# Designing an antibody against a Cytobacillus spore coat protein

The surface this binder covers is almost entirely helical. It has acidic side chains toward the target's N-terminus, basic ones toward its C-terminus, and a mixture of amides, lysines and hydrophobic residues between them. The target is a spore coat protein from Cytobacillus, or possibly one domain of it, and the binder is an antibody Fv.

Target sequence: MSQRLNEKELDAVIDILKDVVNVHKTLFDDLRPMQEENPNHQMFLLQKEKVEFYQTIIQKLNQQHRKVN

Starting design: VH: QVQLVQSGAELKKPGASVKLSCKASGYTFTDHWISWVKQATGQGLEWIGEIDPEDGEAYYNEKFKGRATLTADKSTSTAYMELRSLRSEDSAVYFCARLGFLDAADIWGTGTTVTVSS VL: DIQMTQSPSSLSASVGDRVTITCKASDHIKSYLAWYQQKPGQAPRLLISGANFLDTGVPSRFSGSGTGKDYTLTISSLQPEDFATYYCQQSRRLPSTFGGGTKVEIK

Predicted complex (target, then binder):
């Protein structure tokens, strides 16, 4: 049986994703000096990709939340 | 380079209408909502409404009582705000802004000044 | 509607001072709070989203905190370029609402 997430469940998921974004953003910022020396620094690019990915998910969930009322 | 470019200043008489444009570039237009914000000279910020460019659904501050209409044109990546039945208190700078993480406005246009004078 | 009460409305401080600005919501906003900086003649600039997430390129002397109804922006060591007006905004419920602003003047 499939069920839609209610407002409380959406808030809980978004709170978890905010913590995930913060972890990757912190790593991303810590690695910036290495990226400046090597633009293809793999760990830096991975953290940046993770931040962008999770931020997009949060944004989509918020948009669905507002449309549901 | 993500940016929102707004149309030029407008001088209007009371009772007229104005339609402001906000052209987006540097990102996928339909991935982000656009909000509109009013700032009268020397005053704070007031939310007018916001629109989802994907389906054109818009939400409004009741204070504008159906005088504001938000639209979006996906083919030109441009959002519009029309404000009808202009009054002197509508004189303000009008900003468009892109909504990002947790609906924070992460990119702002430079604003369009609307002057309503009798 | 959720009212945002921002205080103080203005303040004067010296370079190097710790500055604290508060926003109180009339109902719980669950950290759906943003802080903006606006200099004269310019558009607002995002500083903080989600109560405590510093936006990219914002100096680390800016920080945000708070939960529920009570939120704070802190500038740990005020710099001359921090002369501006600061606004909070809640986006938990429509209509989205701003605080009244805090004008920070550098002595």
């Amino acid at each position: 049986m499939s069920q839609r997430l209610n407002e409380k469940e959406l808030d809980a998921v978004i709170d978890i994703l905010k913590d995930v974004v913060n972890v990757h953003k912190t790593l991303f910022d810590d690695l910036r000096p290495m990226q400046e020396e090597n633009p293809n620094h793999q760990m830096f690019l991975l953290q940046k990709e993770k931040v962008e990915f999770y931020q997009t998910i949060i944004q989509k969930l918020n948009q669905q939340h507002r449309k549901v009322n | 380079q993500v940016q929102l470019v707004q149309s030029g200043a407008e001088l209007k008489k009371p009772g007229a209408s104005v339609k402001l444009s906000c052209k987006a570039s540097g990102y996928t237009f339909t991935d982000h909502w656009i909000s509109w914000v009013k700032q009268a000279t020397g005053q704070g910020l007031e939310w007018i409404g916001e629109i989802d460019p994907e389906d054109g659904e818009a939400y409004y501050n009741e204070k504008f009582k159906g005088r504001a209409t938000l639209t979006a044109d996906k083919s030109t990546s441009t959002a519009y705000m029309e404000l009808r039945s202009l009054r002197s208190e509508d004189s303000a700078v009008y900003f468009c802004a892109r909504l990002g993480f947790l609906d924070a406005a992460d990119i702002w246009g430079t604003g369009t000044t609307v002057t309503v004078s009798s | 509607d959720i009212q945002m009460t921002q205080s103080p409305s203005s303040l004067s401080a010296s370079v190097g001072d710790r500055v604290t600005i508060t926003c109180k919501a009339s109902d719980h906003i669950k950290s759906y709070l943003a802080w903006y900086q606006q200099k004269p003649g310019q558009a607002p600039r995002l500083l903080i989203s989600g109560a405590n997430f510093l936006d990219t390129g914002v100096p680390s002397r800016f920080s945000g905190s708070g939960t529920g109804k009570d939120y704070t922006l802190t500038i740990s060591s005020l710099q001359p370029e921090d002369f501006a007006t600061y606004y909070c905004q809640q986006s938990r419920r429509l209509p989205s609402t701003f605080g009244g602003g805090t004008k920070v003047e550098i002595k």

All structures and binding effects described here come from computation, and none is a laboratory measurement. Residues are numbered sequentially along each chain, without a standard antibody scheme. Binder residues are marked heavy-chain or light-chain, and each design adds one mutation to the best design so far.

## The rim of the binding site

Q: What does heavy-chain D31G do in CDR-H1?

A: It gives a poorer predicted binder than the starting design. The aspartate's backbone hydrogen-bonds to target Q59, whereas the glycine variant cannot be placed reliably on the target. Glycine keeps those backbone atoms, so the cause may be a looser loop or the missing charge.

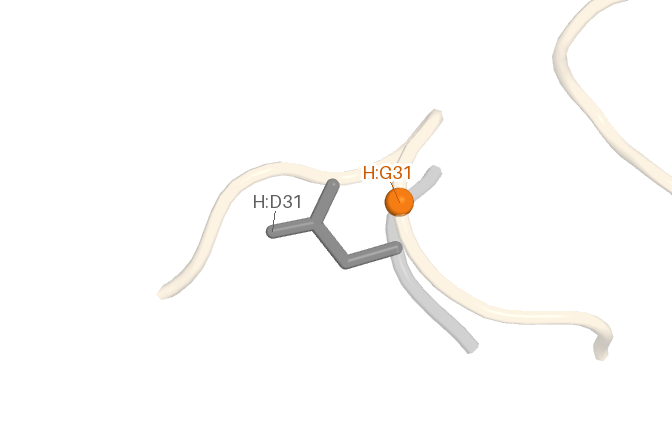
Heavy-chain D31G, with no target residue near enough to draw; close-ups show the old side chain in gray, the new one in orange and target residues in blue. Dashes in these pictures mark polar contacts in a single prediction; the text counts only contacts that most of the models share.

Q: How does light-chain T56I, in CDR-L2, fare?

A: It scores below the starting design. The threonine only grazes target K25 and R32, yet with isoleucine the model finds no convincing binding position. A hydrophobic group may suit this charged edge poorly, but such faint contacts explain little.

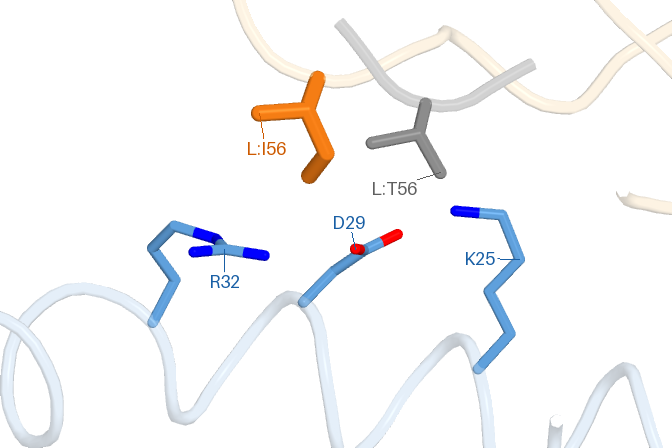
Light-chain T56I beside target K25, D29 and R32.

Q: What follows from heavy-chain Y59D in CDR-H2?

A: The modelled interface deteriorates. The tyrosine just brushes target K67, and the aspartate variant has no dependable placement. An acid near a lysine sounds attractive, but heavy-chain E50, D52 and D55 already serve this basic patch, and another negative charge may crowd them.

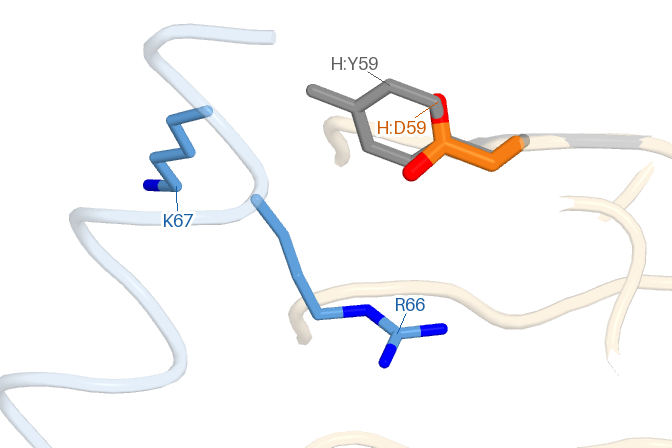
Heavy-chain Y59D, laid onto the earlier design's pose, near target R66 and K67.

Q: What happens with light-chain F53H in CDR-L2?

A: This design is a poorer predicted binder. The phenylalanine rests against target N22, while histidine leaves the binding arrangement uncertain. Its smaller, more polar ring probably makes a less effective packing surface.

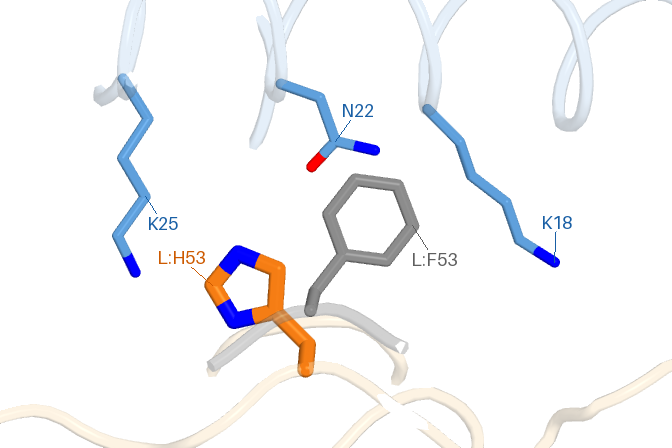
Light-chain F53H with target K18, N22 and K25.

## The central face and the basic patch

Q: What is the effect of light-chain Y32F in CDR-L1?

A: The variant scores below the starting design. The tyrosine both lies against target N62 and hydrogen-bonds to it, and with phenylalanine the complex is no longer modelled with confidence. Only the hydroxyl is removed, which suggests that this hydrogen bond matters.

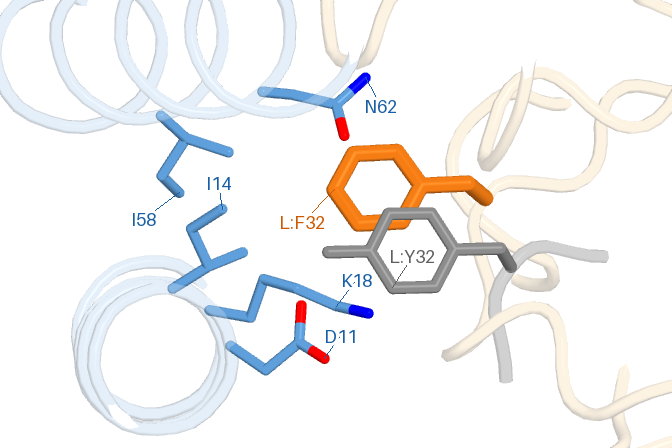
Light-chain Y32F among target D11, I14, K18, I58 and N62.

Q: Where does heavy-chain L102A, in CDR-H3, leave the design?

A: The modelled interface deteriorates. The leucine presses against target K18, whose long hydrocarbon stem offers a surface for nonpolar packing. The alanine variant yields no trustworthy complex, perhaps because a methyl group fills too little of the space.

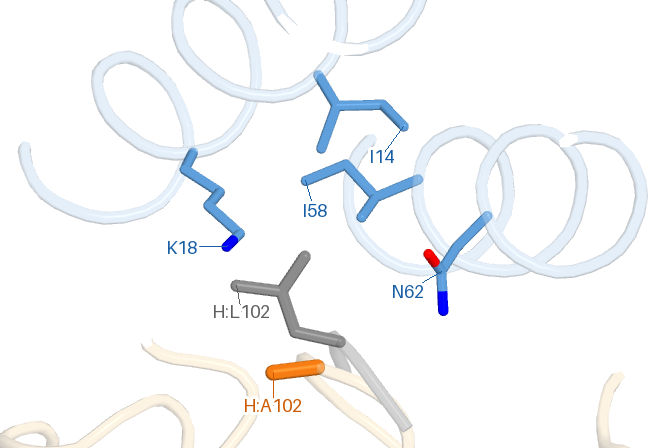
Heavy-chain L102A with target I14, K18, I58 and N62.

Q: How does light-chain Y32D compare with the starting design?

A: It is a poorer predicted binder, and its position on the target is unresolved. Aspartate can accept hydrogen bonds, but it lacks the ring and the reach with which tyrosine meets target N62. Together with the phenylalanine result, this suggests that the site uses both ring and hydroxyl.

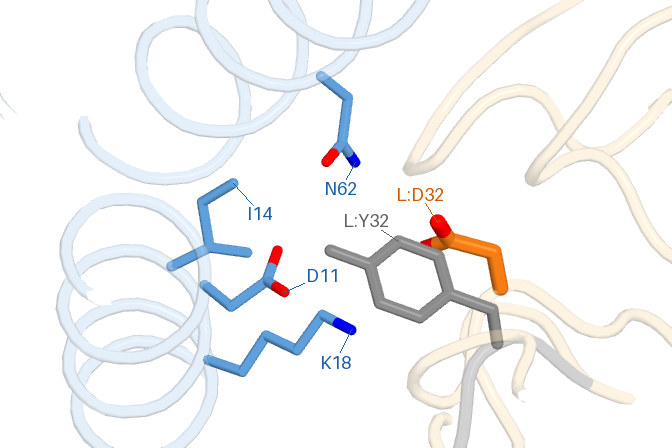
Light-chain Y32D near target D11, I14, K18 and N62.

Q: What comes of heavy-chain L102T?

A: It scores about level with the starting design and is not kept. Leucine's packing against target K18 gives way to light touches on K18 and N62. Elsewhere, light-chain K30 gains a backbone hydrogen bond with target K18, and light-chain L54 loses its own with target K25. Threonine's branched side chain may fill enough space where alanine does not.

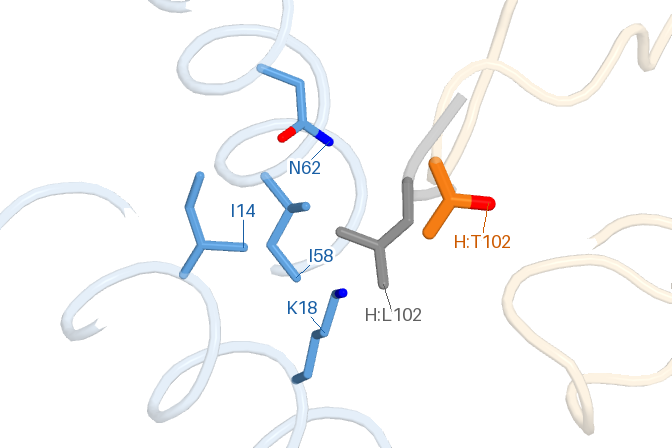
Heavy-chain L102T with target I14, K18, I58 and N62.

Q: What does heavy-chain D52S do in CDR-H2?

A: It scores below the starting design. The aspartate sits against target K67 and forms a salt bridge with it, while the serine variant settles into no clear binding mode. A neutral hydroxyl cannot replace that charge pairing, which is the likely cost.

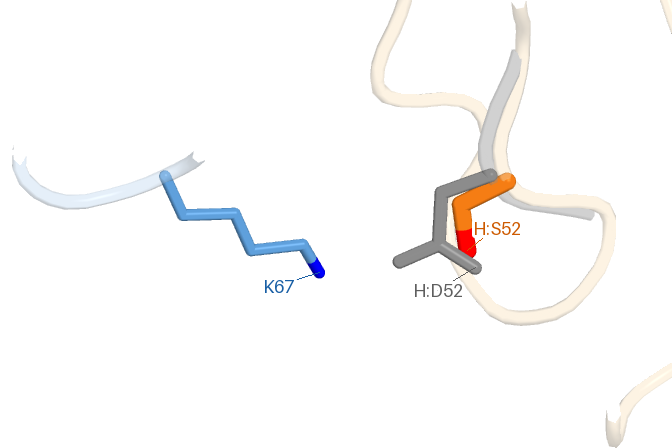
Heavy-chain D52S, laid onto the earlier design's pose, beside target K67.

Q: How does heavy-chain Y59R turn out?

A: The modelled interface is of much the same quality, so tyrosine stays. Where tyrosine skims target K67, arginine hydrogen-bonds to the backbone of target R66 but also brings like charges together, and these effects may cancel.

Light-chain K30 gains a backbone hydrogen bond with target K18, and light-chain F53 gains packing on target V21. Meanwhile, light-chain L54 loses its bond to target K25 and light-chain L94 loses its packing on target R66.

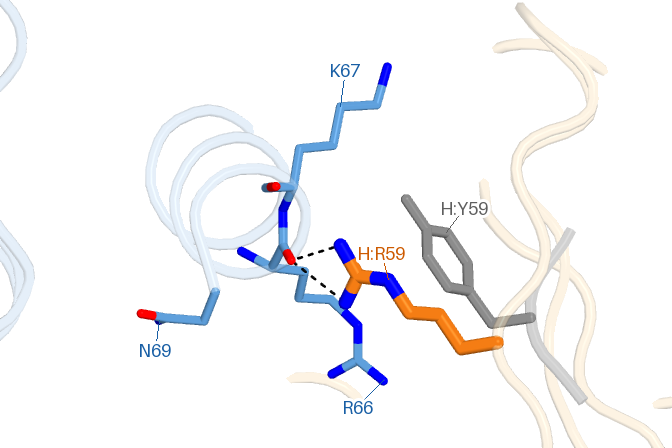
Heavy-chain Y59R with target R66, K67 and N69.

## The acidic patch and the flanks of the site

Q: What follows from light-chain K30R in CDR-L1?

A: This design is a better predicted binder and becomes the best design so far. The lysine packs against target D11 and forms a salt bridge with it. Arginine keeps both interactions and also pairs with target D15, a helical turn away. Its broad guanidinium group plausibly spans these acids better, outweighing the loss of the backbone bond between light-chain L54 and target K25.

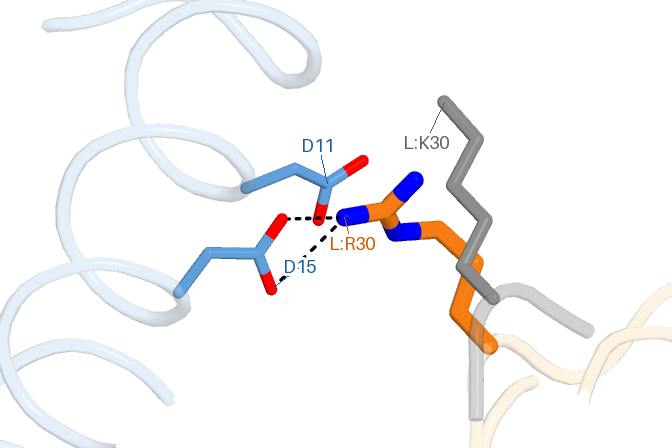
Light-chain K30R with target D11 and D15.

Q: With that arginine carried forward, what does heavy-chain H32T do in CDR-H1?

A: It scores about the same as the best design so far and is set aside. Histidine hydrogen-bonds to target Q59 in the starting design, but in this background it makes only glancing contact, as does threonine. There seems to be little to gain or lose.

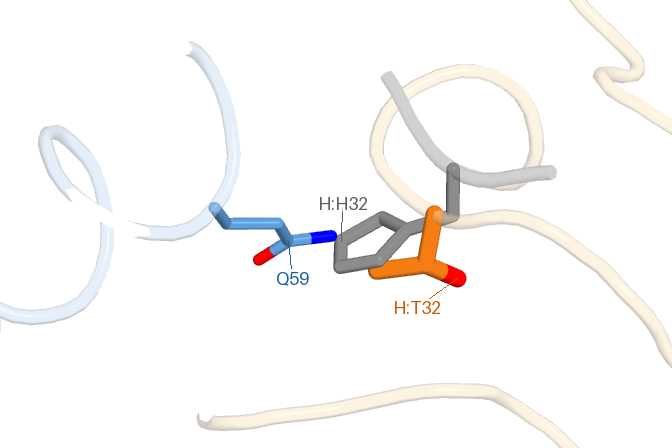
Heavy-chain H32T beside target Q59.

Q: What is the result of light-chain F53W?

A: The modelled interface deteriorates. In the best design so far, the phenylalanine packs against target K18, V21 and N22. Tryptophan keeps V21 and N22 but trades K18 for K25. The larger ring appears to sit further along the helix, in a less favorable fit.

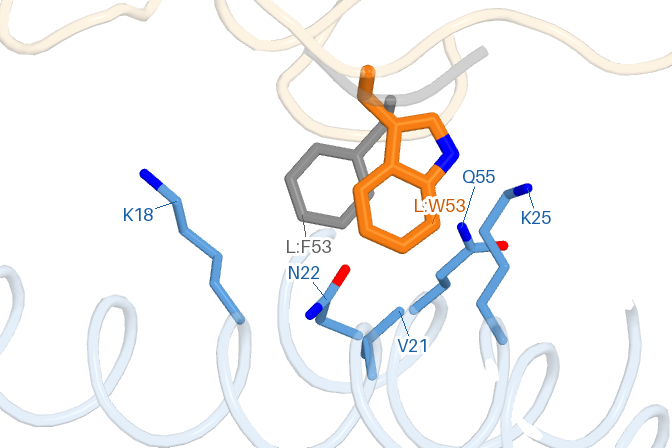
Light-chain F53W with target K18, V21, N22, K25 and Q55.

Q: How does heavy-chain G100S, in CDR-H3, fare?

A: It is neither a better nor a poorer predicted binder, and glycine stays. Both residues lie at the very edge of contact with target Q59. There is apparently room for a small side chain, but the hydroxyl finds no partner on the target.

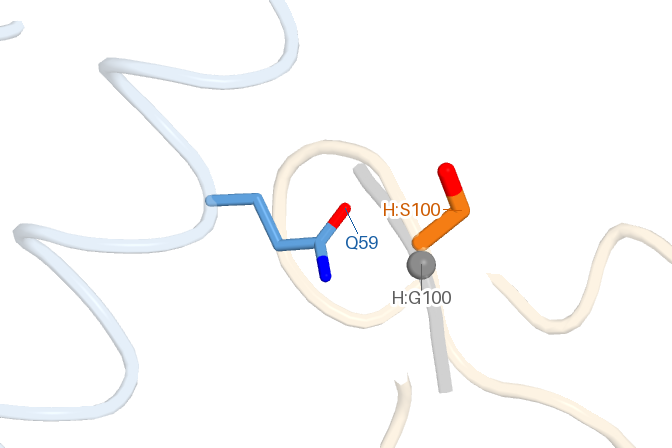
Heavy-chain G100S beside target Q59.

Q: What happens with light-chain S31G in CDR-L1?

A: It scores below the best design so far. Serine touches target K18 lightly, and glycine has no consistent contact with the target. So small a loss is an incomplete explanation; glycine may also loosen the loop that carries light-chain R30 and Y32.

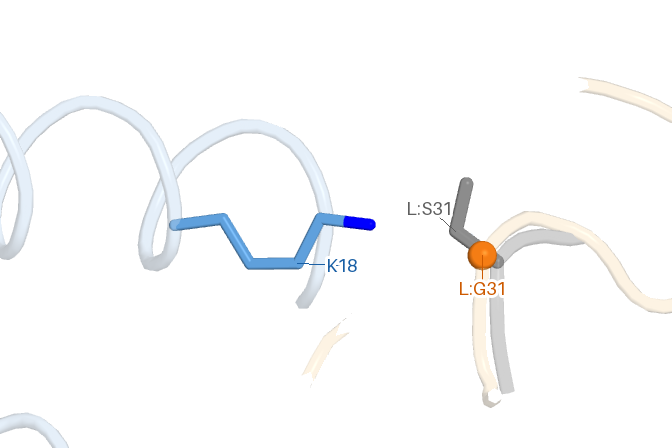
Light-chain S31G beside target K18.

## The CDR3 loops and their surroundings

Q: What is the effect of heavy-chain D103N in CDR-H3?

A: The modelled interface improves greatly, making this the best design so far. The aspartate packs against target R66 and forms a salt bridge with it, whereas asparagine packs against target N62.

New backbone hydrogen bonds join heavy-chain D31 to target Q63 and heavy-chain L102 to target N62. Light-chain R92 gains a hydrogen bond to target H65, while light-chain Y32 stops packing on N62 but keeps its hydrogen bond. Target R66 still pairs with heavy-chain E50, so the aspartate's charge may be dispensable, and a neutral amide may let the loop seat more closely.

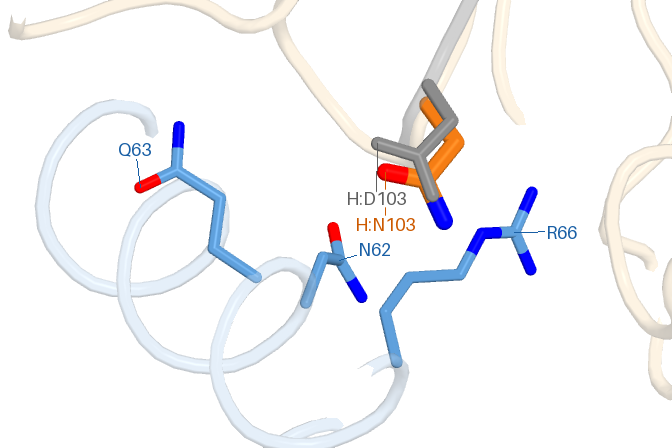
Heavy-chain D103N with target N62, Q63 and R66.

Q: With that asparagine carried forward too, what does light-chain R92M do in CDR-L3?

A: It gives a poorer predicted binder. The arginine forms salt bridges with target E7 and D11 and hydrogen-bonds to H65. Methionine makes only a backbone hydrogen bond with target R66, and light-chain F53 loses its packing on target K18. A long side chain without positive charge seems ill suited to this acidic patch.

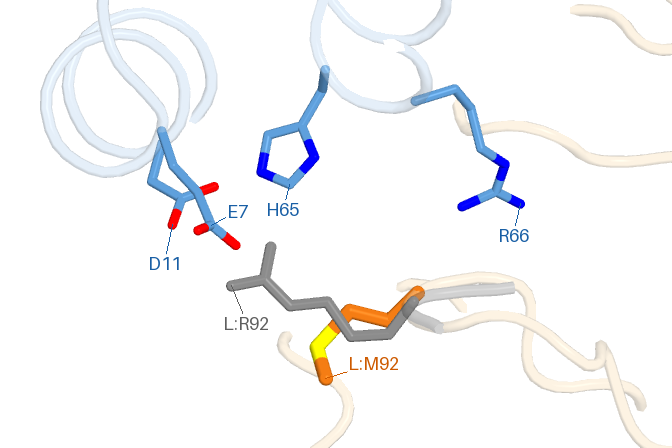
Light-chain R92M with target E7, D11, H65 and R66.

Q: What comes of light-chain F53N?

A: It scores far below the best design so far. Phenylalanine's packing on target K18, V21 and N22 is replaced by a hydrogen bond to K25. Heavy-chain L102 also loses its packing on target I58 and its backbone bond with N62. With histidine and tryptophan also scoring lower, the site appears to favor a nonpolar ring of phenylalanine's size, which may help seat CDR-H3 as well.

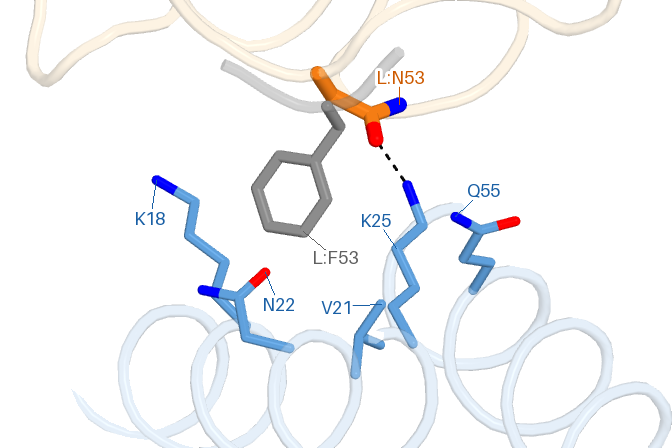
Light-chain F53N with target K18, V21, N22, K25 and Q55.

## The whole interface

The best design overall combines light-chain K30R with heavy-chain D103N. It is a far better predicted binder than the starting design, and its interface is modelled with confidence.

Final design: VH: QVQLVQSGAELKKPGASVKLSCKASGYTFTDHWISWVKQATGQGLEWIGEIDPEDGEAYYNEKFKGRATLTADKSTSTAYMELRSLRSEDSAVYFCARLGFLNAADIWGTGTTVTVSS VL: DIQMTQSPSSLSASVGDRVTITCKASDHIRSYLAWYQQKPGQAPRLLISGANFLDTGVPSRFSGSGTGKDYTLTISSLQPEDFATYYCQQSRRLPSTFGGGTKVEIK

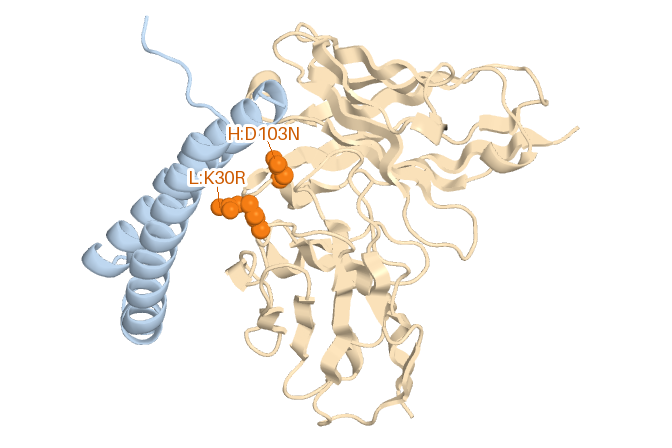
The final complex, with the target in pale blue, the binder in pale orange and the side chains that differ from the start as orange spheres.

The predictions favor complementary charge at both ends of the site. Target E7, D11 and D15 are met by light-chain R30, R92 and R93, with arginine preferred over lysine at position 30. Target R66 and K67 are met by heavy-chain E50, D52, D55 and E57, with heavy-chain W33 packing alongside. Of those acids, only D52 is varied here.

Between the ends, the predictions favor neutral, well-fitting side chains. Around target N62, these are tyrosine at light-chain 32 and asparagine at heavy-chain 103. Phenylalanine at light-chain 53 covers target K18, V21 and N22, while heavy-chain F101 and L102 cover target I58. Position 102 tolerates threonine in the starting background, but not alanine.

The models argue against glycine at position 31 of either chain, isoleucine at light-chain 56, aspartate at heavy-chain 59, and removing the charge from heavy-chain D52 or light-chain R92. They also warn against prizing every salt bridge, since the largest predicted gain comes from giving one up for a neutral side chain that packs at the center of the site.